# A nanobody against a Cryptobacteroides DUF721 protein

The starting design was a nanobody that sat against a largely helical surface of its target, a DUF721 domain-containing protein from Cryptobacteroides. All structures and binding effects described here were predicted by computation, and none was measured.

Target sequence: MKMSKIIDRADAVQMDHLVKGFIREMQIAAGLDSQLVREAWDKASGAGAYTLGCSYRNGRLYVSISTSVQRSRLLLQKRSIMNEINRILSYDSLFTGKADGTPPVTDIIMK

Starting nanobody: QVQLQESGGGLVQPGGSLRLSCAASGTTFSSYQMGWYRQAPGKERELVASITYAGVILYAESVEGRFTISRDNVKNTLYLQMNSLKPEDTAMYYCRDFSTNSWGQGTQVTVSS

Predicted structure:
Amino acid sequence: MKMSKIIDRADAVQMDHLVKGFIREMQIAAGLDSQLVREAWDKASGAGAYTLGCSYRNGRLYVSISTSVQRSRLLLQKRSIMNEINRILSYDSLFTGKADGTPPVTDIIMK
Amino acid sequence: QVQLQESGGGLVQPGGSLRLSCAASGTTFSSYQMGWYRQAPGKERELVASITYAGVILYAESVEGRFTISRDNVKNTLYLQMNSLKPEDTAMYYCRDFSTNSWGQGTQVTVSS
Repeated sequence: MKMSKIIDRADAVQMDHLVKGFIREMQIAAGLDSQLVREAWDKASGAGAYTLGCSYRNGRLYVSISTSVQRSRLLLQKRSIMNEINRILSYDSLFTGKADGTPPVTDIIMK
Repeated sequence: QVQLQESGGGLVQPGGSLRLSCAASGTTFSSYQMGWYRQAPGKERELVASITYAGVILYAESVEGRFTISRDNVKNTLYLQMNSLKPEDTAMYYCRDFSTNSWGQGTQVTVSS
């Protein structure tokens, strides 16, 4: 008995589920990395209590600081803060950032 | 375990100066932040100044320009230089290690004429 096999719709449905599962895992990993970057910001800057908002994308850390006096002080120390953030992240086993020697945070935008 | 011992408090006249010290013992080499807090009678404990491992310094607005925080990493000692003291600076002053959430017993600062 000889049969020709035709690719069925079950393979396409399985591929769709795999793609959706992969996207969910990438979103979870990105969310965890963003939380680790926020924690590194708090430790490096000491300004957690003055930080109204914090987001991280494309190597940029965006922080909103509650007072202009504290924002000005933090801006003067931006390089030191950024270096310490990247040092903290380099030793964090849960952080999935770049492994090619590129620092995870390349700029801090303070508003 | 980190143990913190404050010293340098005392009675001083308005306009005077004091230098507080906080000696840390145990494993404090990795503390990401240390700071000075104060608590006056009937008030909540408030952050006065902090310094991070990276050397980032923040001050409460009420002490800006009058107080200077510093850290000697060799001696594991945190300092607070307090100049131009005012009666409202009267409080118990506490040292804190943020990494272990450890507190010292405090040193009293009293500013009165």

Residues are numbered sequentially along each chain, without an antibody numbering scheme. CDR2 supplied most of the interface. Its Thr52 hydrogen-bonded to the backbone of target Ala44, and its Ala54 rested against target Glu84. Binder Val56 lay among the target's Ser45, Gln77 and Ile81, and binder Leu58 among its Ala47, Tyr50, Arg73 and Leu74. The backbone of binder Tyr59 bonded to target Gln70. Outside that loop, Tyr32 of CDR1 leaned on target Lys43, and framework Glu64 formed a salt bridge with target Arg73.

Each round changed the working design, meaning the best one so far, and was judged against it.

## CDR2, from target Ala44 to Arg73

Round 1 put valine in place of Thr52 and serine in place of Tyr59, and predicted affinity decreased. Valine resembles threonine in shape but has no hydroxyl. It lost the bond to target Ala44 and only grazed the stretch from Lys43 to Gly46. Ser59 kept the backbone bond to target Gln70 and added hydrogen bonds to Arg73. The loss at 52 may have outweighed that gain, though the changes were not separated.

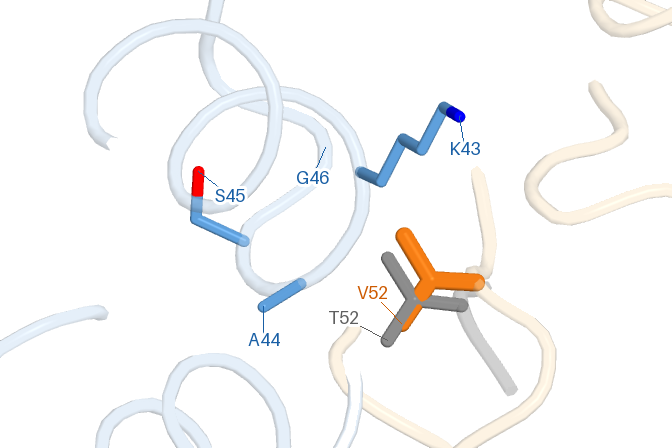
Valine in place of Thr52 beside target Lys43 to Gly46, with the old side chain gray, the new one orange and target residues blue. The close-ups each come from a single predicted structure, whose polar contacts are dashed; the text follows the consensus of the predictions, so the two can differ.

In round 2, histidine in place of Tyr53 with tryptophan in place of Tyr59 was computed to be favorable. Tyr53 had only brushed target Glu84 and Arg87, whereas histidine hydrogen-bonded to Glu84. Trp59 retained the backbone bond to target Gln70, added one to Arg73 and lay against that arginine, a natural partner for a broad aromatic ring. Either change could have contributed, and both entered the working design.

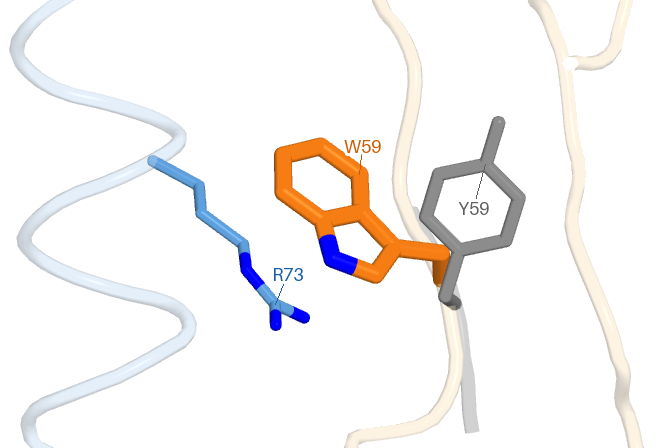
Tryptophan in place of Tyr59, with target Arg73.

Round 3 tried glutamine in place of Thr52, which was strongly disfavored by the calculation. Threonine had sat against target Ala44 and bonded to its backbone, but the variant could not be placed reliably. Glutamine can also donate a hydrogen bond, so its extra length was a plausible problem.

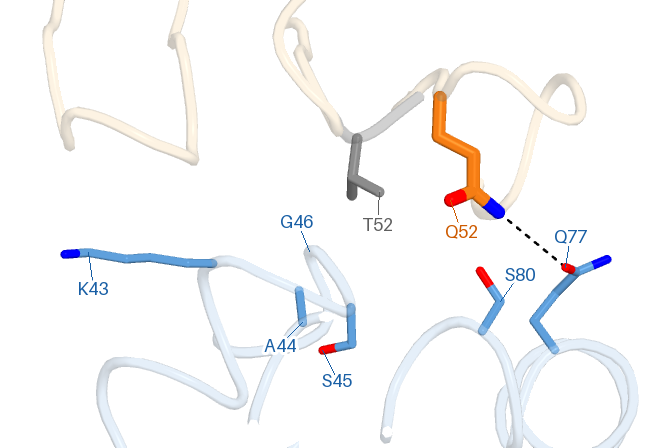
Glutamine in place of Thr52, with target Lys43 to Gly46, Gln77 and Ser80.

With glutamate in place of Thr52 in round 4, predicted affinity fell sharply. Again no trustworthy binding mode emerged. Besides being longer than threonine, a carboxylate normally has no hydrogen to offer a backbone carbonyl, and it is costly to bury.

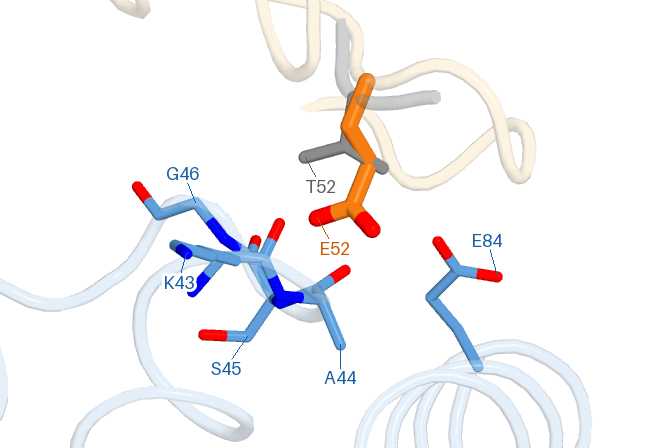
Glutamate in place of Thr52, laid onto the earlier pose, with target Lys43 to Gly46 and Glu84.

Round 5, with tyrosine in place of Thr52, gave a design expected to be a much weaker binder. Its position on the target was uncertain too. Tyrosine carries its hydroxyl at the far end of a large ring, and the results so far suggested a need for a hydroxyl on a short side chain.

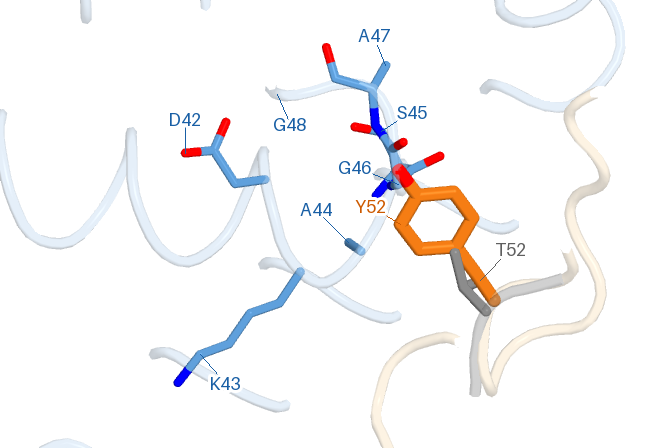
Tyrosine in place of Thr52, laid onto the earlier pose, with target Asp42 to Gly48.

## Around target Gln77 and Gly46

Leucine in place of Ile57, in round 6, was expected to enhance affinity. Both residues made the same backbone hydrogen bond to target Gln77, so the contacts did not explain the gain. Leu57 was carried forward.

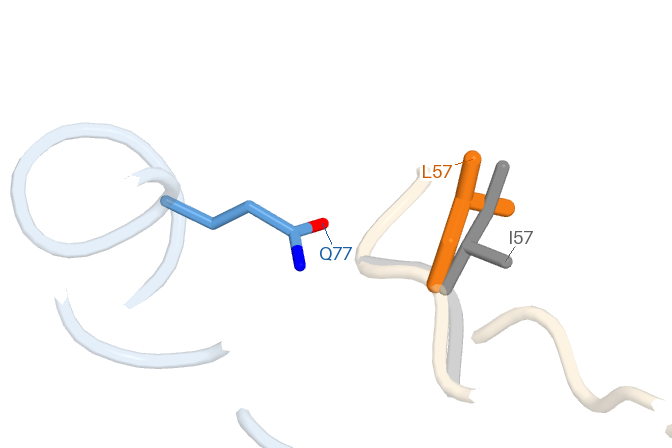
Leucine in place of Ile57, with target Gln77.

Round 7 combined asparagine in place of Gln33 with tyrosine in place of His53, and the pair was computed to be very unfavorable. Gln33 had rested on target Gly46 and bonded to its backbone, while the shorter asparagine bonded to the backbone of Asp42 and Lys43 instead. Tyr53 gave up the bond to target Glu84 and found no lasting contact. Either could account for the drop.

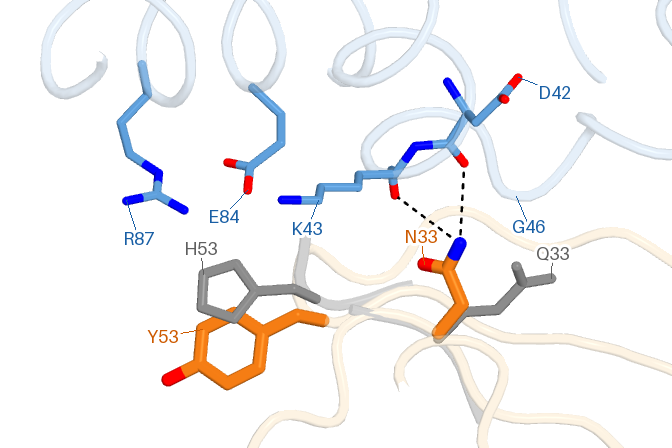
Asparagine in place of Gln33 and tyrosine in place of His53, with target Asp42, Lys43, Gly46, Glu84 and Arg87.

Predicted affinity decreased steeply in round 8, which placed glutamine in place of Leu58. Leucine had fitted against target Ala47, Tyr50 and Leu74, a nonpolar patch that glutamine merely skimmed. Although binder Thr52 gained contact with target Ala44, Gln33 lost its hold on target Gly46, and Trp59 lost its backbone bond to target Gln70. A polar amide on this patch appeared to unsettle the wider interface.

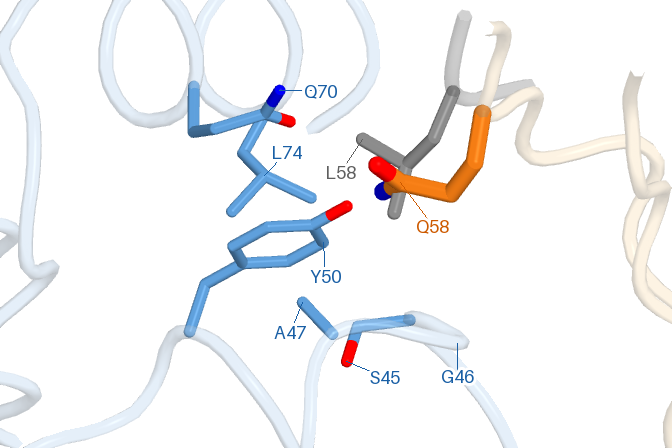
Glutamine in place of Leu58, with target Ser45 to Ala47, Tyr50, Gln70 and Leu74.

Round 9 introduced valine in place of Gln33 and aspartate in place of Gly55, and the calculation favored the result. Valine gave up the hydrogen bond to target Gly46 but nestled against both that residue and Lys43, whose long aliphatic stem suits a nonpolar neighbor. Asp55, like the glycine, hardly reached target Gln77. Elsewhere, binder Tyr32 gained contact with target Ile88, and binder Thr52 with target Ala44 and Ser45. Closer seating may explain the improvement, but neither change could be credited alone. Both joined the working design.

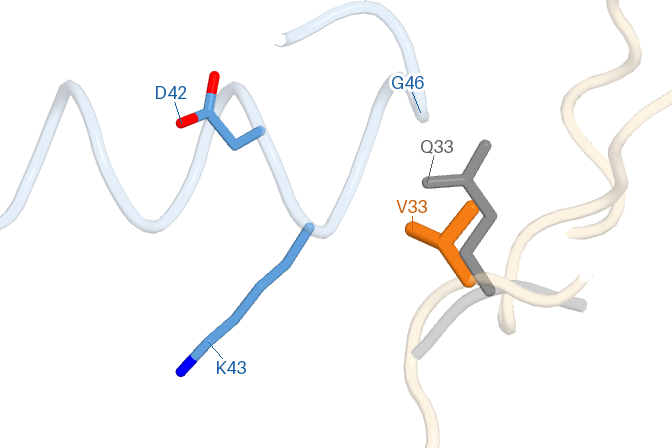
Valine in place of Gln33, with target Asp42, Lys43 and Gly46.

## CDR2 and the helix bearing target Gln77 and Glu84

Round 10 restored two starting residues, tyrosine in place of His53 and tyrosine in place of Trp59, which was expected to reduce affinity. Tyr53 traded the hydrogen bond to target Glu84 for contact with Arg87. Tyr59 still lay against target Arg73 and bonded to Gln70, but its backbone bond to Arg73 was gone. Each position had thus lost a polar interaction.

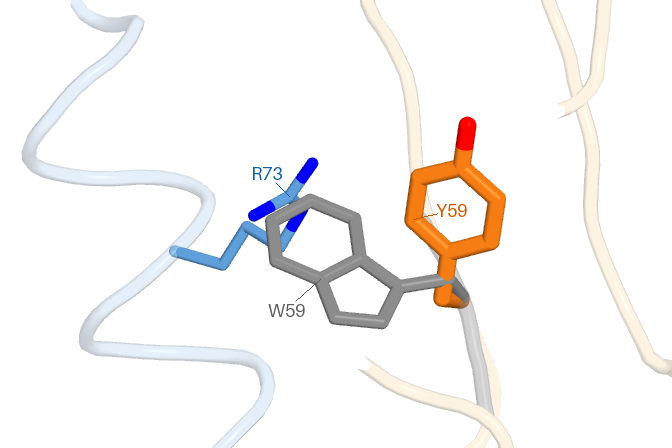
Tyrosine in place of Trp59, with target Arg73.

Isoleucine in place of Val56 made the round 11 design a much weaker predicted binder. The larger residue kept valine's contacts with target Ser45, Gln77 and Ile81 and also reached Ser80, but binder Thr52 lost its bond to target Ala44. The extra carbon probably wedged the loop away from the target backbone, so that an added contact came at the cost of a more useful one.

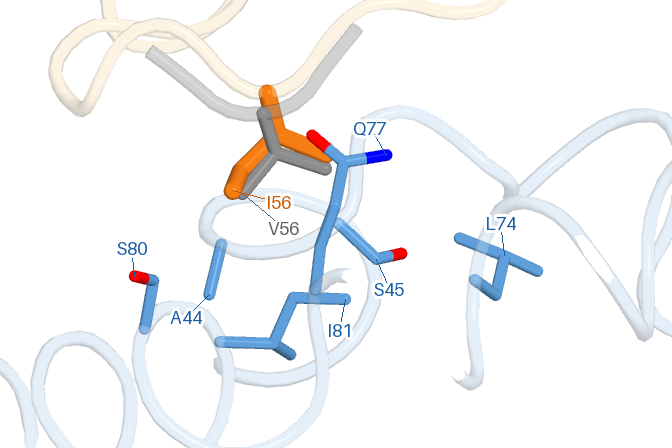
Isoleucine in place of Val56, with target Ala44, Ser45, Leu74, Gln77, Ser80 and Ile81.

In round 12, asparagine in place of Thr52 together with tyrosine in place of His53 was heavily disfavored by the calculation. Asn52 left target Ala44 and Ser45 for a glancing contact with Gln77, and Tyr53 had no steady partner to replace Glu84. The nanobody shifted. Its Tyr32 moved from target Lys43 and Ile88 to Glu84, its Val33 moved from target Lys43 to Ala44, and its Asp55 settled against target Gln77. The lost hydrogen bonds may have been what kept the loops in register.

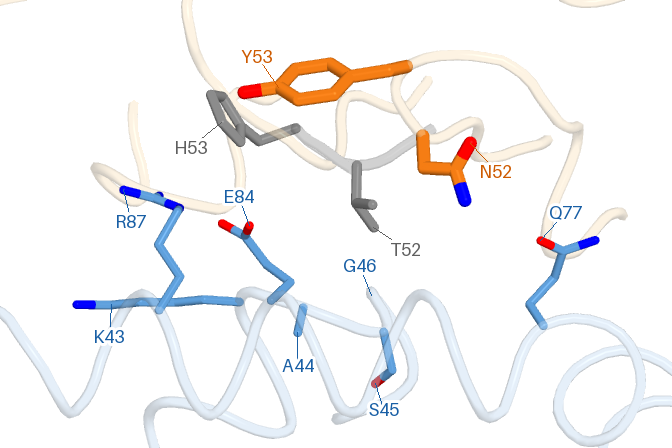
Asparagine in place of Thr52 and tyrosine in place of His53, with target Lys43 to Gly46, Gln77, Glu84 and Arg87.

## The faces near target Lys43 and Tyr50

Round 13 paired valine in place of Tyr32 with isoleucine in place of Leu58, and predicted affinity dropped a long way. No dependable pose was found. Tyr32 had spanned target Lys43 and Ile88, a reach valine probably lacks. Leu58 had lain against target Ala47, Tyr50, Gln70 and Leu74, where isoleucine's earlier branch might fit differently. The blame could not be divided.

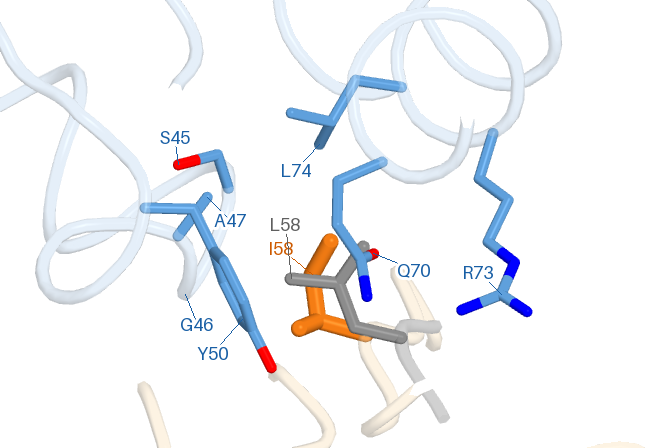
Isoleucine in place of Leu58, with target Ser45 to Ala47, Tyr50, Gln70, Arg73 and Leu74.

Round 14 brought histidine in place of binder Ser50 and glycine in place of Ala54, a combination computed to be highly unfavorable. The binding mode was unresolved. The serine had only just reached target Gly46, so a ring there might have crowded the interface. Glycine removed the methyl group that had met target Glu84 and may also have loosened the loop.

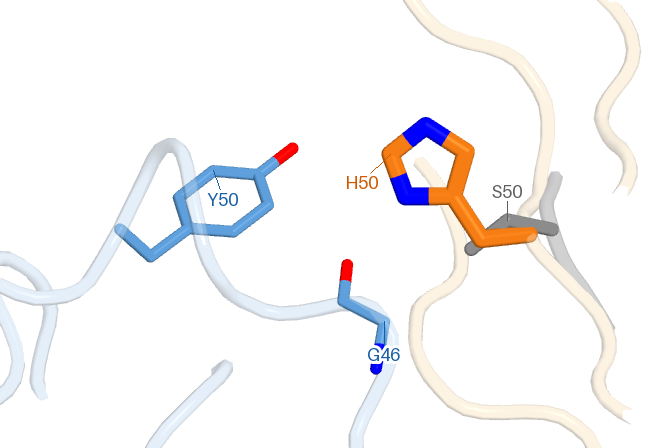
Histidine in place of binder Ser50, laid onto the earlier pose, with target Gly46 and Tyr50.

## The CDR2 strand along target Gln70 to Gln77

Tyrosine in place of Trp59, this time alone in round 15, was expected to reduce affinity greatly. Tryptophan had lain against target Arg73 with backbone bonds to it and Gln70, whereas this variant had no reliable placement. It fared worse than round 10, which included the same change. The contacts did not explain why, a warning against treating these effects as additive.

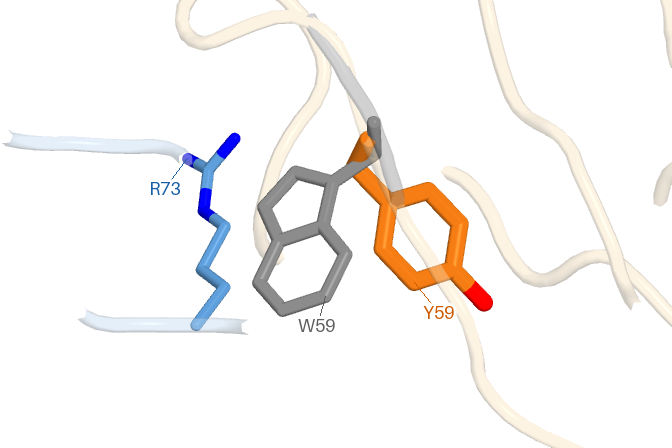
Tyrosine in place of Trp59, laid onto the earlier pose, with target Arg73.

Round 16 tested phenylalanine in place of Trp59, and predicted affinity decreased. The ring still rested on target Arg73 and the backbone bond to Gln70 survived, but the one to Arg73 did not. The smaller ring seemed only a partial substitute for the indole.

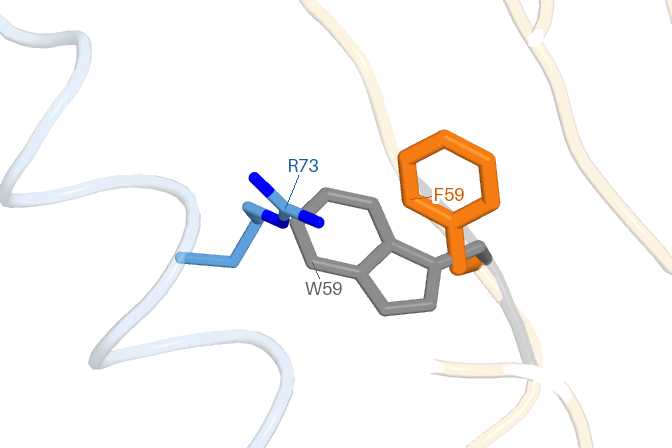
Phenylalanine in place of Trp59, with target Arg73.

With leucine in place of Trp59, the round 17 design was expected to be a far weaker binder. The backbone bonds to target Gln70 and Arg73 both remained, yet the close packing with Arg73 was lost. Those bonds alone were apparently insufficient. Of the residues tried here, only tryptophan combined them with that packing.

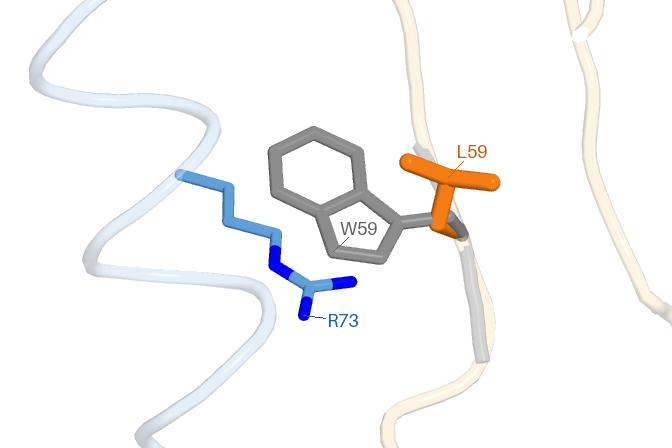
Leucine in place of Trp59, with target Arg73.

The calculation strongly disfavored round 18, with arginine in place of His53 and histidine in place of Leu58. Arginine might have paired with target Glu84, histidine's former partner, but no credible pose was obtained to show it. His58 put a polar ring where leucine had met target Ala47, Tyr50, Gln70 and Leu74. That echoed round 8, although the arginine may also have contributed.

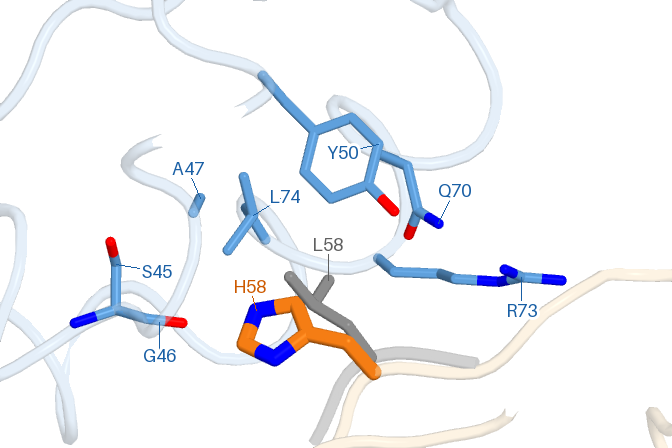
Histidine in place of Leu58, laid onto the earlier pose, with target Ser45 to Ala47, Tyr50, Gln70, Arg73 and Leu74.

Glutamine in place of Leu57 was computed to be unfavorable in round 19. The backbone bond to target Gln77 persisted, as it had with isoleucine and leucine. The side chain may act through the nanobody's own conformation, but the target contacts gave no explanation.

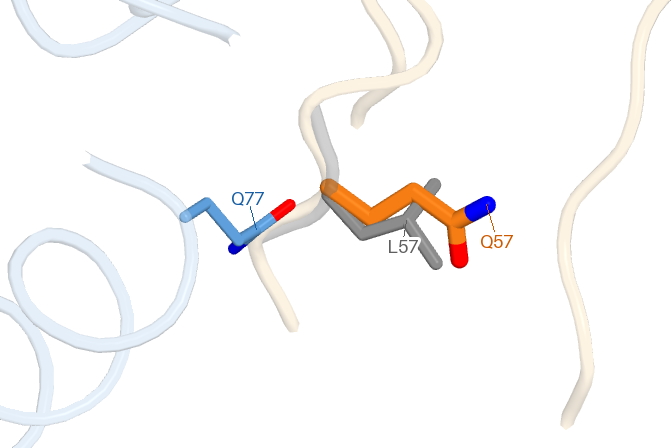
Glutamine in place of Leu57, with target Gln77.

## The interface as a whole

The best design was the one from round 9, carrying Val33, His53, Asp55, Leu57 and Trp59. It was expected to be a much stronger binder than the start, and its interface was predicted with confidence.

Final nanobody: QVQLQESGGGLVQPGGSLRLSCAASGTTFSSYVMGWYRQAPGKERELVASITHADVLLWAESVEGRFTISRDNVKNTLYLQMNSLKPEDTAMYYCRDFSTNSWGQGTQVTVSS

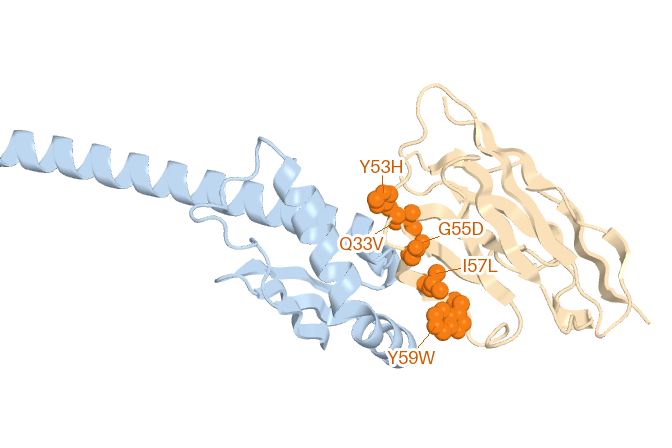
The final complex, with the target pale blue, the binder pale orange and the side chains that differ from the start as orange spheres.

The predictions favor a closely fitted CDR2. They prefer the short hydroxyl of Thr52 at the backbone of target Ala44, the compact Val56 beside target Ser45, Gln77 and Ile81, Leu58 on the patch formed by target Ala47, Tyr50 and Leu74, and Trp59 against target Arg73. Leucine is preferred at binder position 57, whose backbone bonds to target Gln77.

Support is less direct for His53 and Ala54 at target Glu84, for Tyr32 and Val33 around target Lys43, and for Asp55, because these positions changed only in pairs. The framework contacts of Leu47 with target Tyr50, Glu61 with target Val69 and Glu64 with target Arg73 were never tested by substitution.

The calculations argue against long or bulky residues at binder position 52, extra bulk at 56, polar groups at 57 or 58, and smaller side chains at 59. On this target, they favor preserving the snug fit and backbone hydrogen bonds over adding contacts that disturb them.